# Mutating an antibody Fv against OR486

The target was OR486, a synthetic construct: MPSEEEEKRRAKQVAKEKILEQNPSSKVQVRRVQKQGNTIRVELEITENGKKTNITVEVEKQGNTFTVKRITETVGSLEHHHHHH

The starting Fv, numbered sequentially along each chain, was: VH: DVQLQESGPSLVKPSQTLSLTCSVTGDSITSDDWSWIRKFPGNRLEYMGYVDTDGNTYYNPSLKSRISITRDTSKNQYYLDLNSVTTEDTATYYCANDGLEYWGQGTLVTVSA VL: DIVLTQSPATLSVTPGNSVSLSCRASQSVLRSLHWYQQKSHESPRLLIKYASYSESGIPSRFRGRGRGTRFRLSINSVETEDFGMYFCQQSLVSPDTFGGGTKLEIK

Co-folded model of the target and the binder:
């Protein structure tokens, strides 16, 4: 069974790959990873054309499978929710 | 931009501890995982381990209990200690972030009597 | 540990020609395979992440493909600054491992 450290690492990899799939030219930097039960929240900073955006990716662990469940994007004072499964 | 710089001795005697410092600028070390990698003569690369955002560590089993990675968040530095070195530990040592996107310049450490 | 086997060990090419470098994993690494260039006296430089996504600032002549156990890095119209070592690296299964490298040299 993977340790919490390995779970966080796998969640980060899944989150980064998902964001790159949607934003291939972006620079993606992980800022924080928090585990809450079977949900791992990956907070990212995305840089594209010099502009920085904060995104949270929620990854759910189901057995040994890690699946993106929710992407939340913050732009200025507005929050924009993106749902992915 | 994130920059990393290795520092430490270039010559270490067998049985001693190899100790290196990585100084990070342009980002907080609490915001990423930070790795040590080494390159042996003959171009073989080995991933040694990392310290994560919470200060927890992972070490390559090939290094077992010889390796320790620590950090000092107030100095924005992290460290490699490799105990009981032999001539087989002669390599160029690199620090890098998670994803190995940013690398230090590397520092050659020679283990010799 | 996952073994990454790179071939060929050395590839001699005349500038202007195209090449393809191979990396084979001993078990599936999905798409968690990355490519690095290392020129003499330099640190490794990330070229391609997650099999096919170019790192910022990498020339478009570098293209990655593959998934599972078989991966390739293509360099279209090799330029003189491209000579050096190329490594693949997997990050799916701990510990991360690197291939033995391919040396790209002038013919």
């Amino acid at each position: 069974m993977p340790s919490e450290e390995e779970e966080k690492r796998r969640a980060k990899q899944v989150a980064k790959e998902k964001i790159l799939e949607q934003n291939p030219s972006s620079k993606v930097q992980v800022r924080r990873v928090q585990k809450q039960g079977n949900t791992i929240r990956v907070e990212l900073e995305i840089t594209e054309n010099g502009k920085k955006t904060n995104i949270t990716v929620e990854v759910e662990k189901q057995g040994n499978t890690f699946t993106v469940k929710r992407i939340t994007e913050t732009v200025g004072s507005l929050e924009h929710h993106h749902h992915h499964h | 931009d994130v920059q990393l710089q290795e520092s430490g001795p270039s010559l270490v005697k067998p049985s001693q501890t190899l100790s290196l410092t990585c100084s990070v600028t342009g980002d907080s070390i609490t915001s990423d995982d930070w790795s040590w990698i080494r390159k042996f003569p003959g171009n073989r690369l080995e991933y040694m381990g990392y310290v994560d955002t919470d200060g927890n560590t992972y070490y390559n089993p090939s290094l077992k209990s010889r390796i320790s990675i620590t950090r000092d968040t107030s100095k924005n530095q992290y460290y490699l200690d490799l105990n009981s070195v032999t001539t087989e530990d002669t390599a160029t040592y690199y620090c890098a972030n998670d994803g190995l996107e940013y690398w230090g310049q590397g520092t050659l450490v020679t283990v010799s009597a | 540990d996952i073994v990454l086997t790179q071939s060929p060990a050395t590839l001699s090419v005349t500038p202007g020609n195209s090449v393809s470098l191979s990396c084979r994993a001993s078990q599936s690494v999905l798409r968690s395979l990355h490519w690095y260039q290392q020129k003499s006296h330099e640190s490794p430089r990330l070229l391609i992440k997650y099999a096919s996504y170019s790192e910022s600032g990498i020339p478009s002549r570098f293209r990655g493909r593959g998934r599972g156990t078989r991966f390739r890095l293509s360099i279209n119209s090799v330029e003189t600054e491209d000579f050096g070592m190329y490594f693949c690296q997997q990050s799916l299964v701990s510990p991360d491992t690197f291939g033995g490298g391919t040396k790209l040299e002038i013919k």

All structures and binding effects described here were computed, not measured.

Mutant 1. The VH Y50G + VH N56Q + VL Y50E change was predicted to hurt binding severely. VH Tyr50 had rested against target Arg9 and VL Tyr50 against target Glu17 and Leu20, while VH Asn56 had no stable partner. The mutant could not be placed reliably. Losing both rings and putting an acid beside target Glu17 were plausible but inseparable causes.

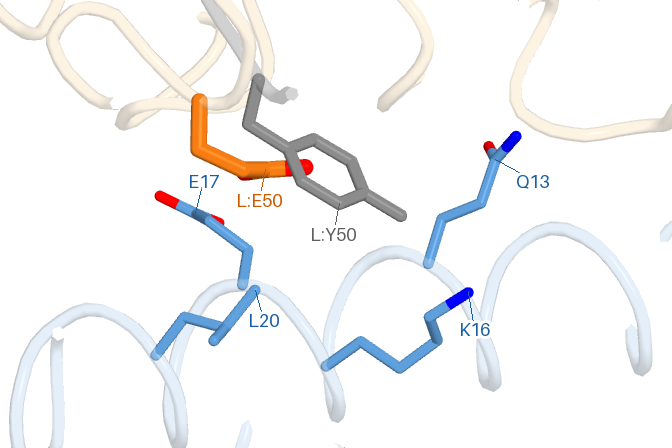
VL Y50E, with the old side chain in gray, the new one in orange, and target Gln13, Lys16, Glu17 and Leu20 in blue. Here and below, any dashes link polar atoms that lie close in one sampled model; some don't hold up in repeat predictions, and the text doesn't count them.

Mutant 2. Here VL Y50K was examined alone, and predicted binding was greatly diminished. Lysine might have paired with target Glu17, yet no convincing complex formed. This CDR-L2 position apparently needed a broad ring against the target helix more than a complementary charge.

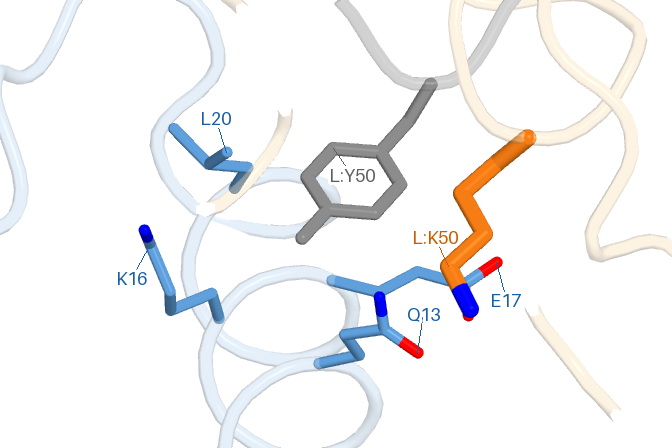
VL Y50K beside target Gln13, Lys16, Glu17 and Leu20.

Mutant 3. According to the prediction, VL Y53R made the binder worse at holding the target. This CDR-L2 tyrosine had lain against target Leu20 and Glu21. With arginine the binding mode became uncertain, perhaps because a flexible, charged side chain covered the leucine poorly.

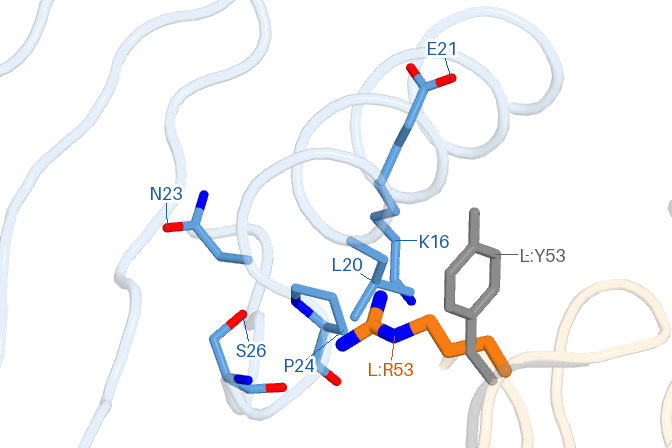
VL Y53R, superimposed on the baseline pose, near target Leu20, Glu21 and Pro24.

Mutant 4. The VH Y50F + VL K49F + VL Y53N variant probably bound less strongly, judging by the model. VH Tyr50 had contacted target Arg9, while framework VL Lys49 and VL Tyr53 both met target Leu20. No dependable structure emerged, so disturbed packing around that leucine remained only a possible explanation.

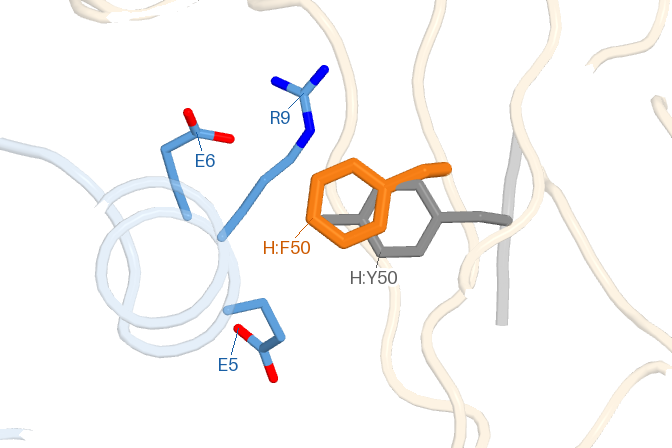
VH Y50F near target Glu5, Glu6 and Arg9.

Mutant 5. VH S31R was expected to improve binding. The CDR-H1 serine had only grazed target Val30 and Arg31. Arginine formed a salt bridge to target Glu45, lay along target Arg31 and made a backbone hydrogen bond to it. These gains seemingly outweighed the proximity of two positive charges, and this mutant became the baseline.

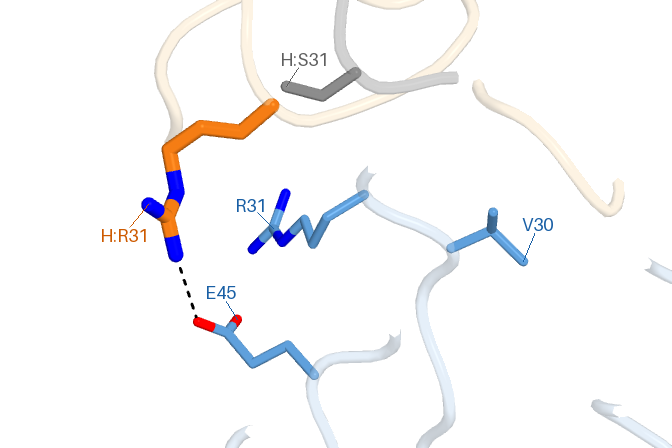
VH S31R with target Val30, Arg31 and Glu45.

Mutant 6. Predicted binding after VL Y50V + VL S94E deteriorated sharply. In the baseline, VL Tyr50 spanned target Gln13, Lys16, Glu17 and Leu20 and hydrogen-bonded to the glutamine, while VL Ser94 hydrogen-bonded to target Arg9. The mutant found no trustworthy placement. Valine was probably too small to replace the ring, although the glutamate may also have contributed.

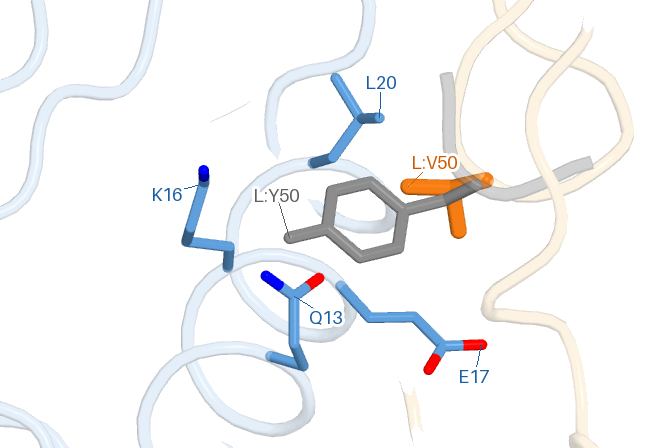
VL Y50V facing target Gln13, Lys16, Glu17 and Leu20.

Mutant 7. The VL L92F + VL D96R change in CDR-L3 was roughly neutral for predicted binding. Phenylalanine kept leucine's contact with target Arg10. Arginine replaced a salt bridge to target Arg9 with packing between like charges. That packing, or a new hydrogen bond from VL Ser32 to target Gln13, may have compensated, although other hydrogen bonds were lost. Neither mutation was kept.

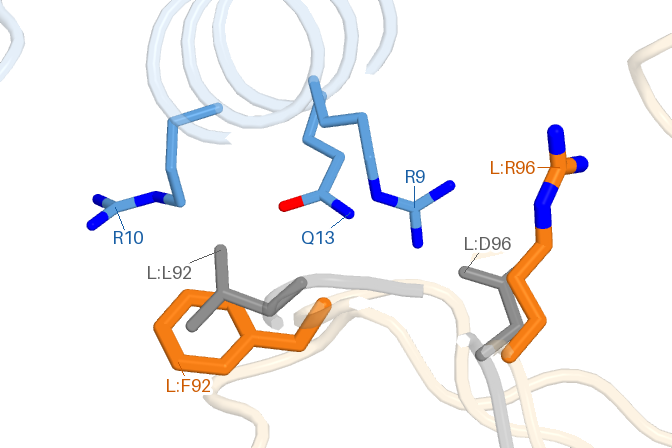
VL L92F + VL D96R with target Arg9, Arg10 and Gln13.

Mutant 8. Here VH D33Y + VL L92Y + VL V93Q was examined, and computed binding was enhanced. VH Tyr33 exchanged a salt bridge to target Lys12 for packing across target Lys12, Val30 and Val33, a largely aliphatic surface suited to a ring. VL Tyr92 stayed against target Arg10, and VL Gln93 came to brush target Glu6. No mutation could be credited alone, and all three entered the baseline.

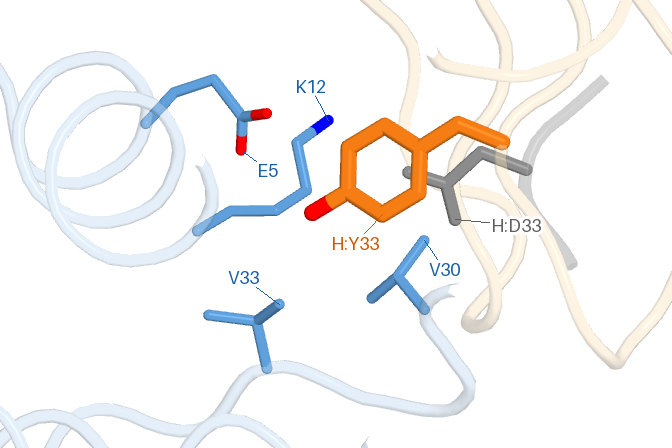
VH D33Y among target Glu5, Lys12, Val30 and Val33.

Mutant 9. According to the prediction, the reversions VH R31S + VL Y92L made the binder worse at holding the target. Serine still contacted target Arg31 but lacked the salt bridge to target Glu45, and leucine scarcely reached target Arg10. Together with mutant 5, this suggested that the bridge mattered.

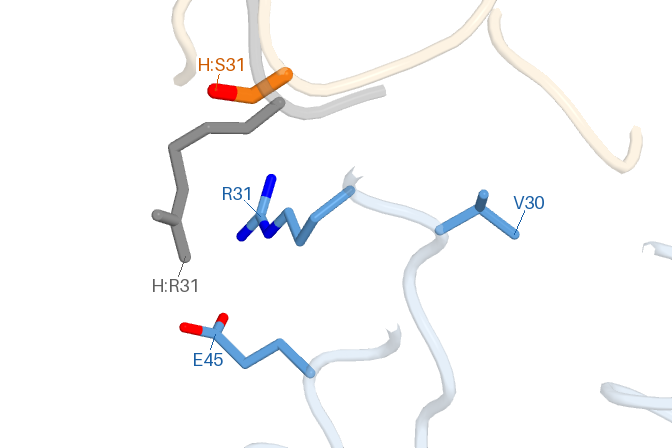
VH R31S with target Val30, Arg31 and Glu45.

Mutant 10. As modelled, the VH T53Y + VH D98E + VH G99S variant probably bound far less strongly. Where VH Thr53 had touched target Arg31, tyrosine lay on target Arg32 and hydrogen-bonded to the target Val33 backbone. In CDR-H3, Glu98 preserved the salt bridges to target Lys12 and Lys16, and Ser99, like glycine, hardly met the latter. These contacts did not explain the loss.

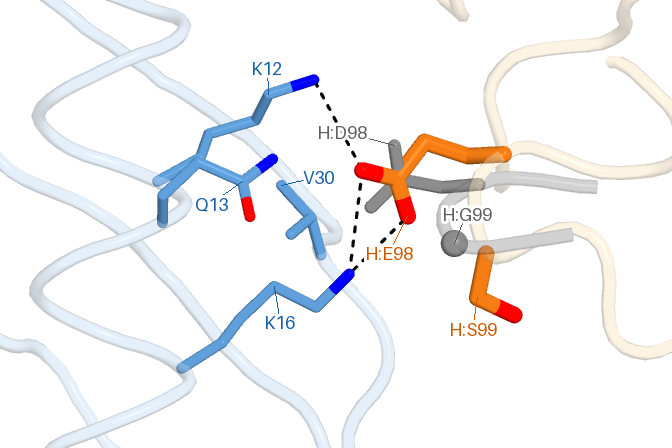
VH D98E + VH G99S near target Lys12, Gln13, Lys16 and Val30.

Mutant 11. VH T53I + VL S54N + VL Y92F was expected to weaken binding. Isoleucine extended threonine's contact with target Arg31 to Val30, asparagine lost a marginal contact with target Pro24, and phenylalanine remained against target Arg10. Such small differences offered no clear cause, and the baseline stood.

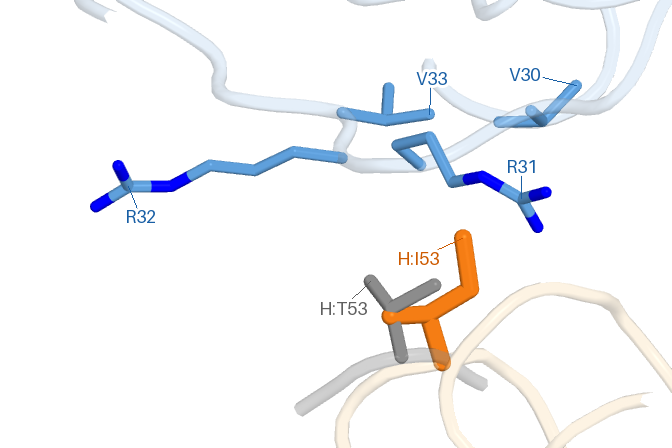
VH T53I beside target Val30, Arg31, Arg32 and Val33.

Mutant 12. Computed binding after VH D98V + VL Y50F + VL D96Q deteriorated greatly. VH Asp98 had paired with target Lys12 and Lys16, VL Asp96 had paired with target Arg9, and VL Tyr50 had hydrogen-bonded to target Gln13. No credible complex remained, plausibly because three polar partners of this basic helix face disappeared together.

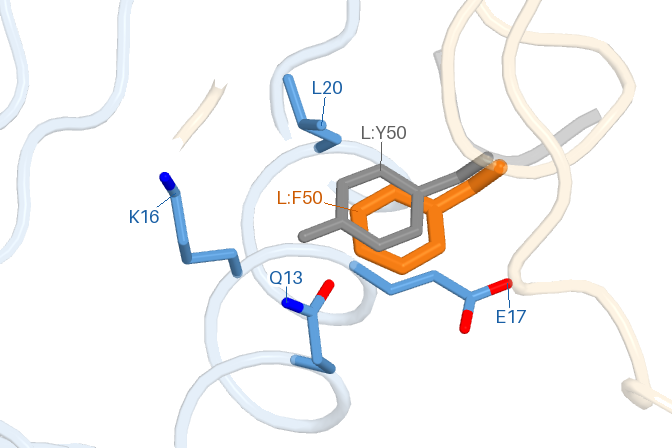
VL Y50F, superimposed on the baseline pose, with target Gln13, Lys16, Glu17 and Leu20.

Mutant 13. The VH R31K + VH D98F + VL S94T change was predicted to hurt binding badly, and its geometry was unresolved. Two mutations were conservative, though they altered the partners of target Glu45 and Glu6. The likeliest culprit, not isolated here, was a bulky hydrophobe replacing VH Asp98 beside target Lys12 and Lys16.

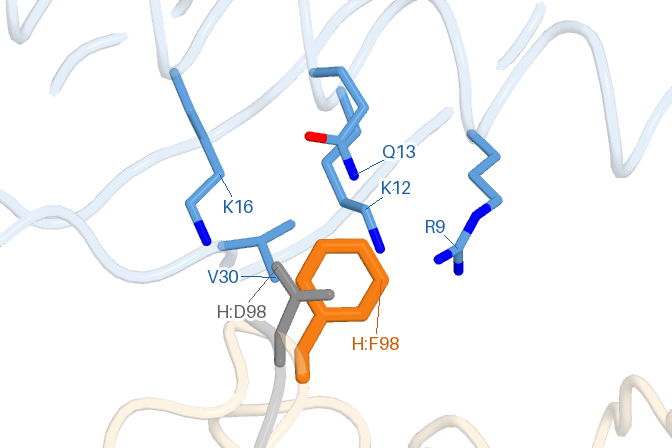
VH D98F, superimposed on the baseline pose, near target Lys12, Lys16 and Val30.

Mutant 14. Here VH D32G + VH T53Y + VH D98E was examined, and modelled binding was enhanced. VH Asp32 had only skimmed the target strand, whereas glycine made a backbone-to-backbone hydrogen bond with target Arg31. VH Tyr53 again engaged target Arg32 and Val33. VH Glu98 gave up target Lys12, kept Lys16, and hydrogen-bonded to target Gln29 and the Val30 backbone. Since mutant 10 shared two of these mutations, the difference lay in gaining VH Gly32, retaining VH Gly99, or both. Glycine perhaps let the loops settle against the strand. This became the baseline.

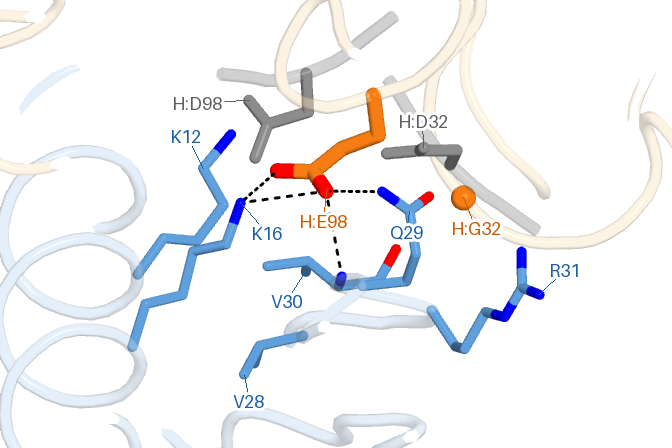
VH D98E + VH D32G with target Lys12, Lys16, Gln29, Val30 and Arg31.

Mutant 15. According to the prediction, VH Y102L + VL L30E made the binder better at holding the target. VH Tyr102 had lightly touched target Lys27, and neither new residue made a lasting contact, so the cause was unclear. Elsewhere, VL Ser94 gained a hydrogen bond to target Glu6 and VL Tyr92 lost one to target Gln13. Both mutations were carried forward.

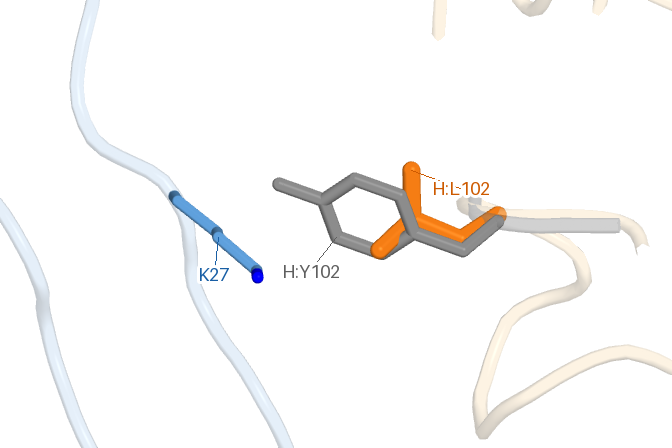
VH Y102L near target Lys27.

Mutant 16. In the model, the VH Y50F variant probably bound about as strongly as the baseline. Either CDR-H2 ring merely grazed target Glu5, so the hydroxyl appeared dispensable in this setting. The mutation was not retained.

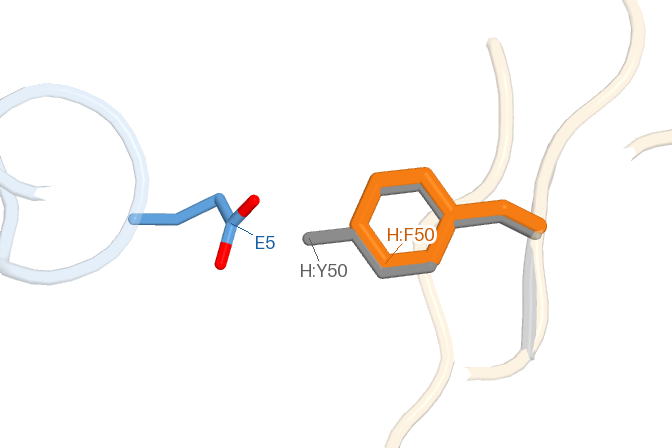
VH Y50F near target Glu5.

The best design was mutant 15, predicted to bind far better than the starting Fv through a confidently modelled interface. It carried S31R + D32G + D33Y + T53Y + D98E + Y102L in VH and L30E + L92Y + V93Q in VL.

Its sequence was: VH: DVQLQESGPSLVKPSQTLSLTCSVTGDSITRGYWSWIRKFPGNRLEYMGYVDYDGNTYYNPSLKSRISITRDTSKNQYYLDLNSVTTEDTATYYCANEGLELWGQGTLVTVSA VL: DIVLTQSPATLSVTPGNSVSLSCRASQSVERSLHWYQQKSHESPRLLIKYASYSESGIPSRFRGRGRGTRFRLSINSVETEDFGMYFCQQSYQSPDTFGGGTKLEIK

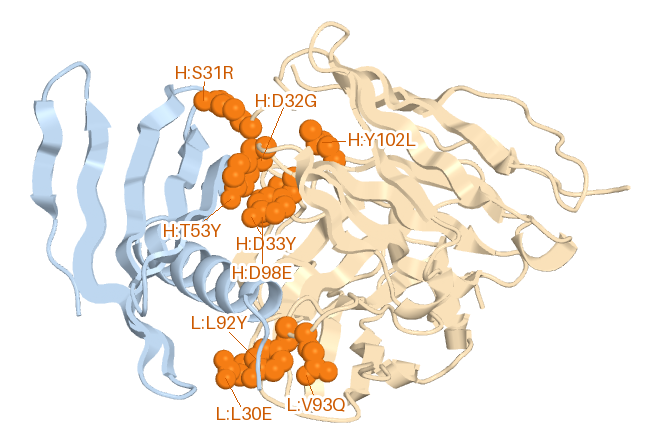
The final complex, with the target in pale blue, the binder in pale orange, and side chains that differ from the start as orange spheres.

The predictions favored a binder that gripped both the target's helix and the adjoining strand. On the helix, they favored tyrosines at VL 50 and 53 over target Leu20, with VL Tyr50 the more sensitive to replacement. In the best model these were supported by VL Tyr92 on target Arg10, VL Arg31 paired with target Glu17, and a small hydrogen-bonding serine at VL 94.

Toward the strand, they favored an arginine at VH 31 reaching target Glu45. They also favored, on evidence from combined mutations only, a ring at VH 33 over target Lys12 and Val30, and an acid at VH 98 facing target Lys16. VH Glu98 and Tyr53 were favored only alongside glycines at VH 32 and 99.

The predictions argued against charged or small replacements for the two CDR-L2 tyrosines, and against combinations placing a hydrophobe at VH 98. A nearby opposite charge on the target was not sufficient reason to give up a well-packed ring.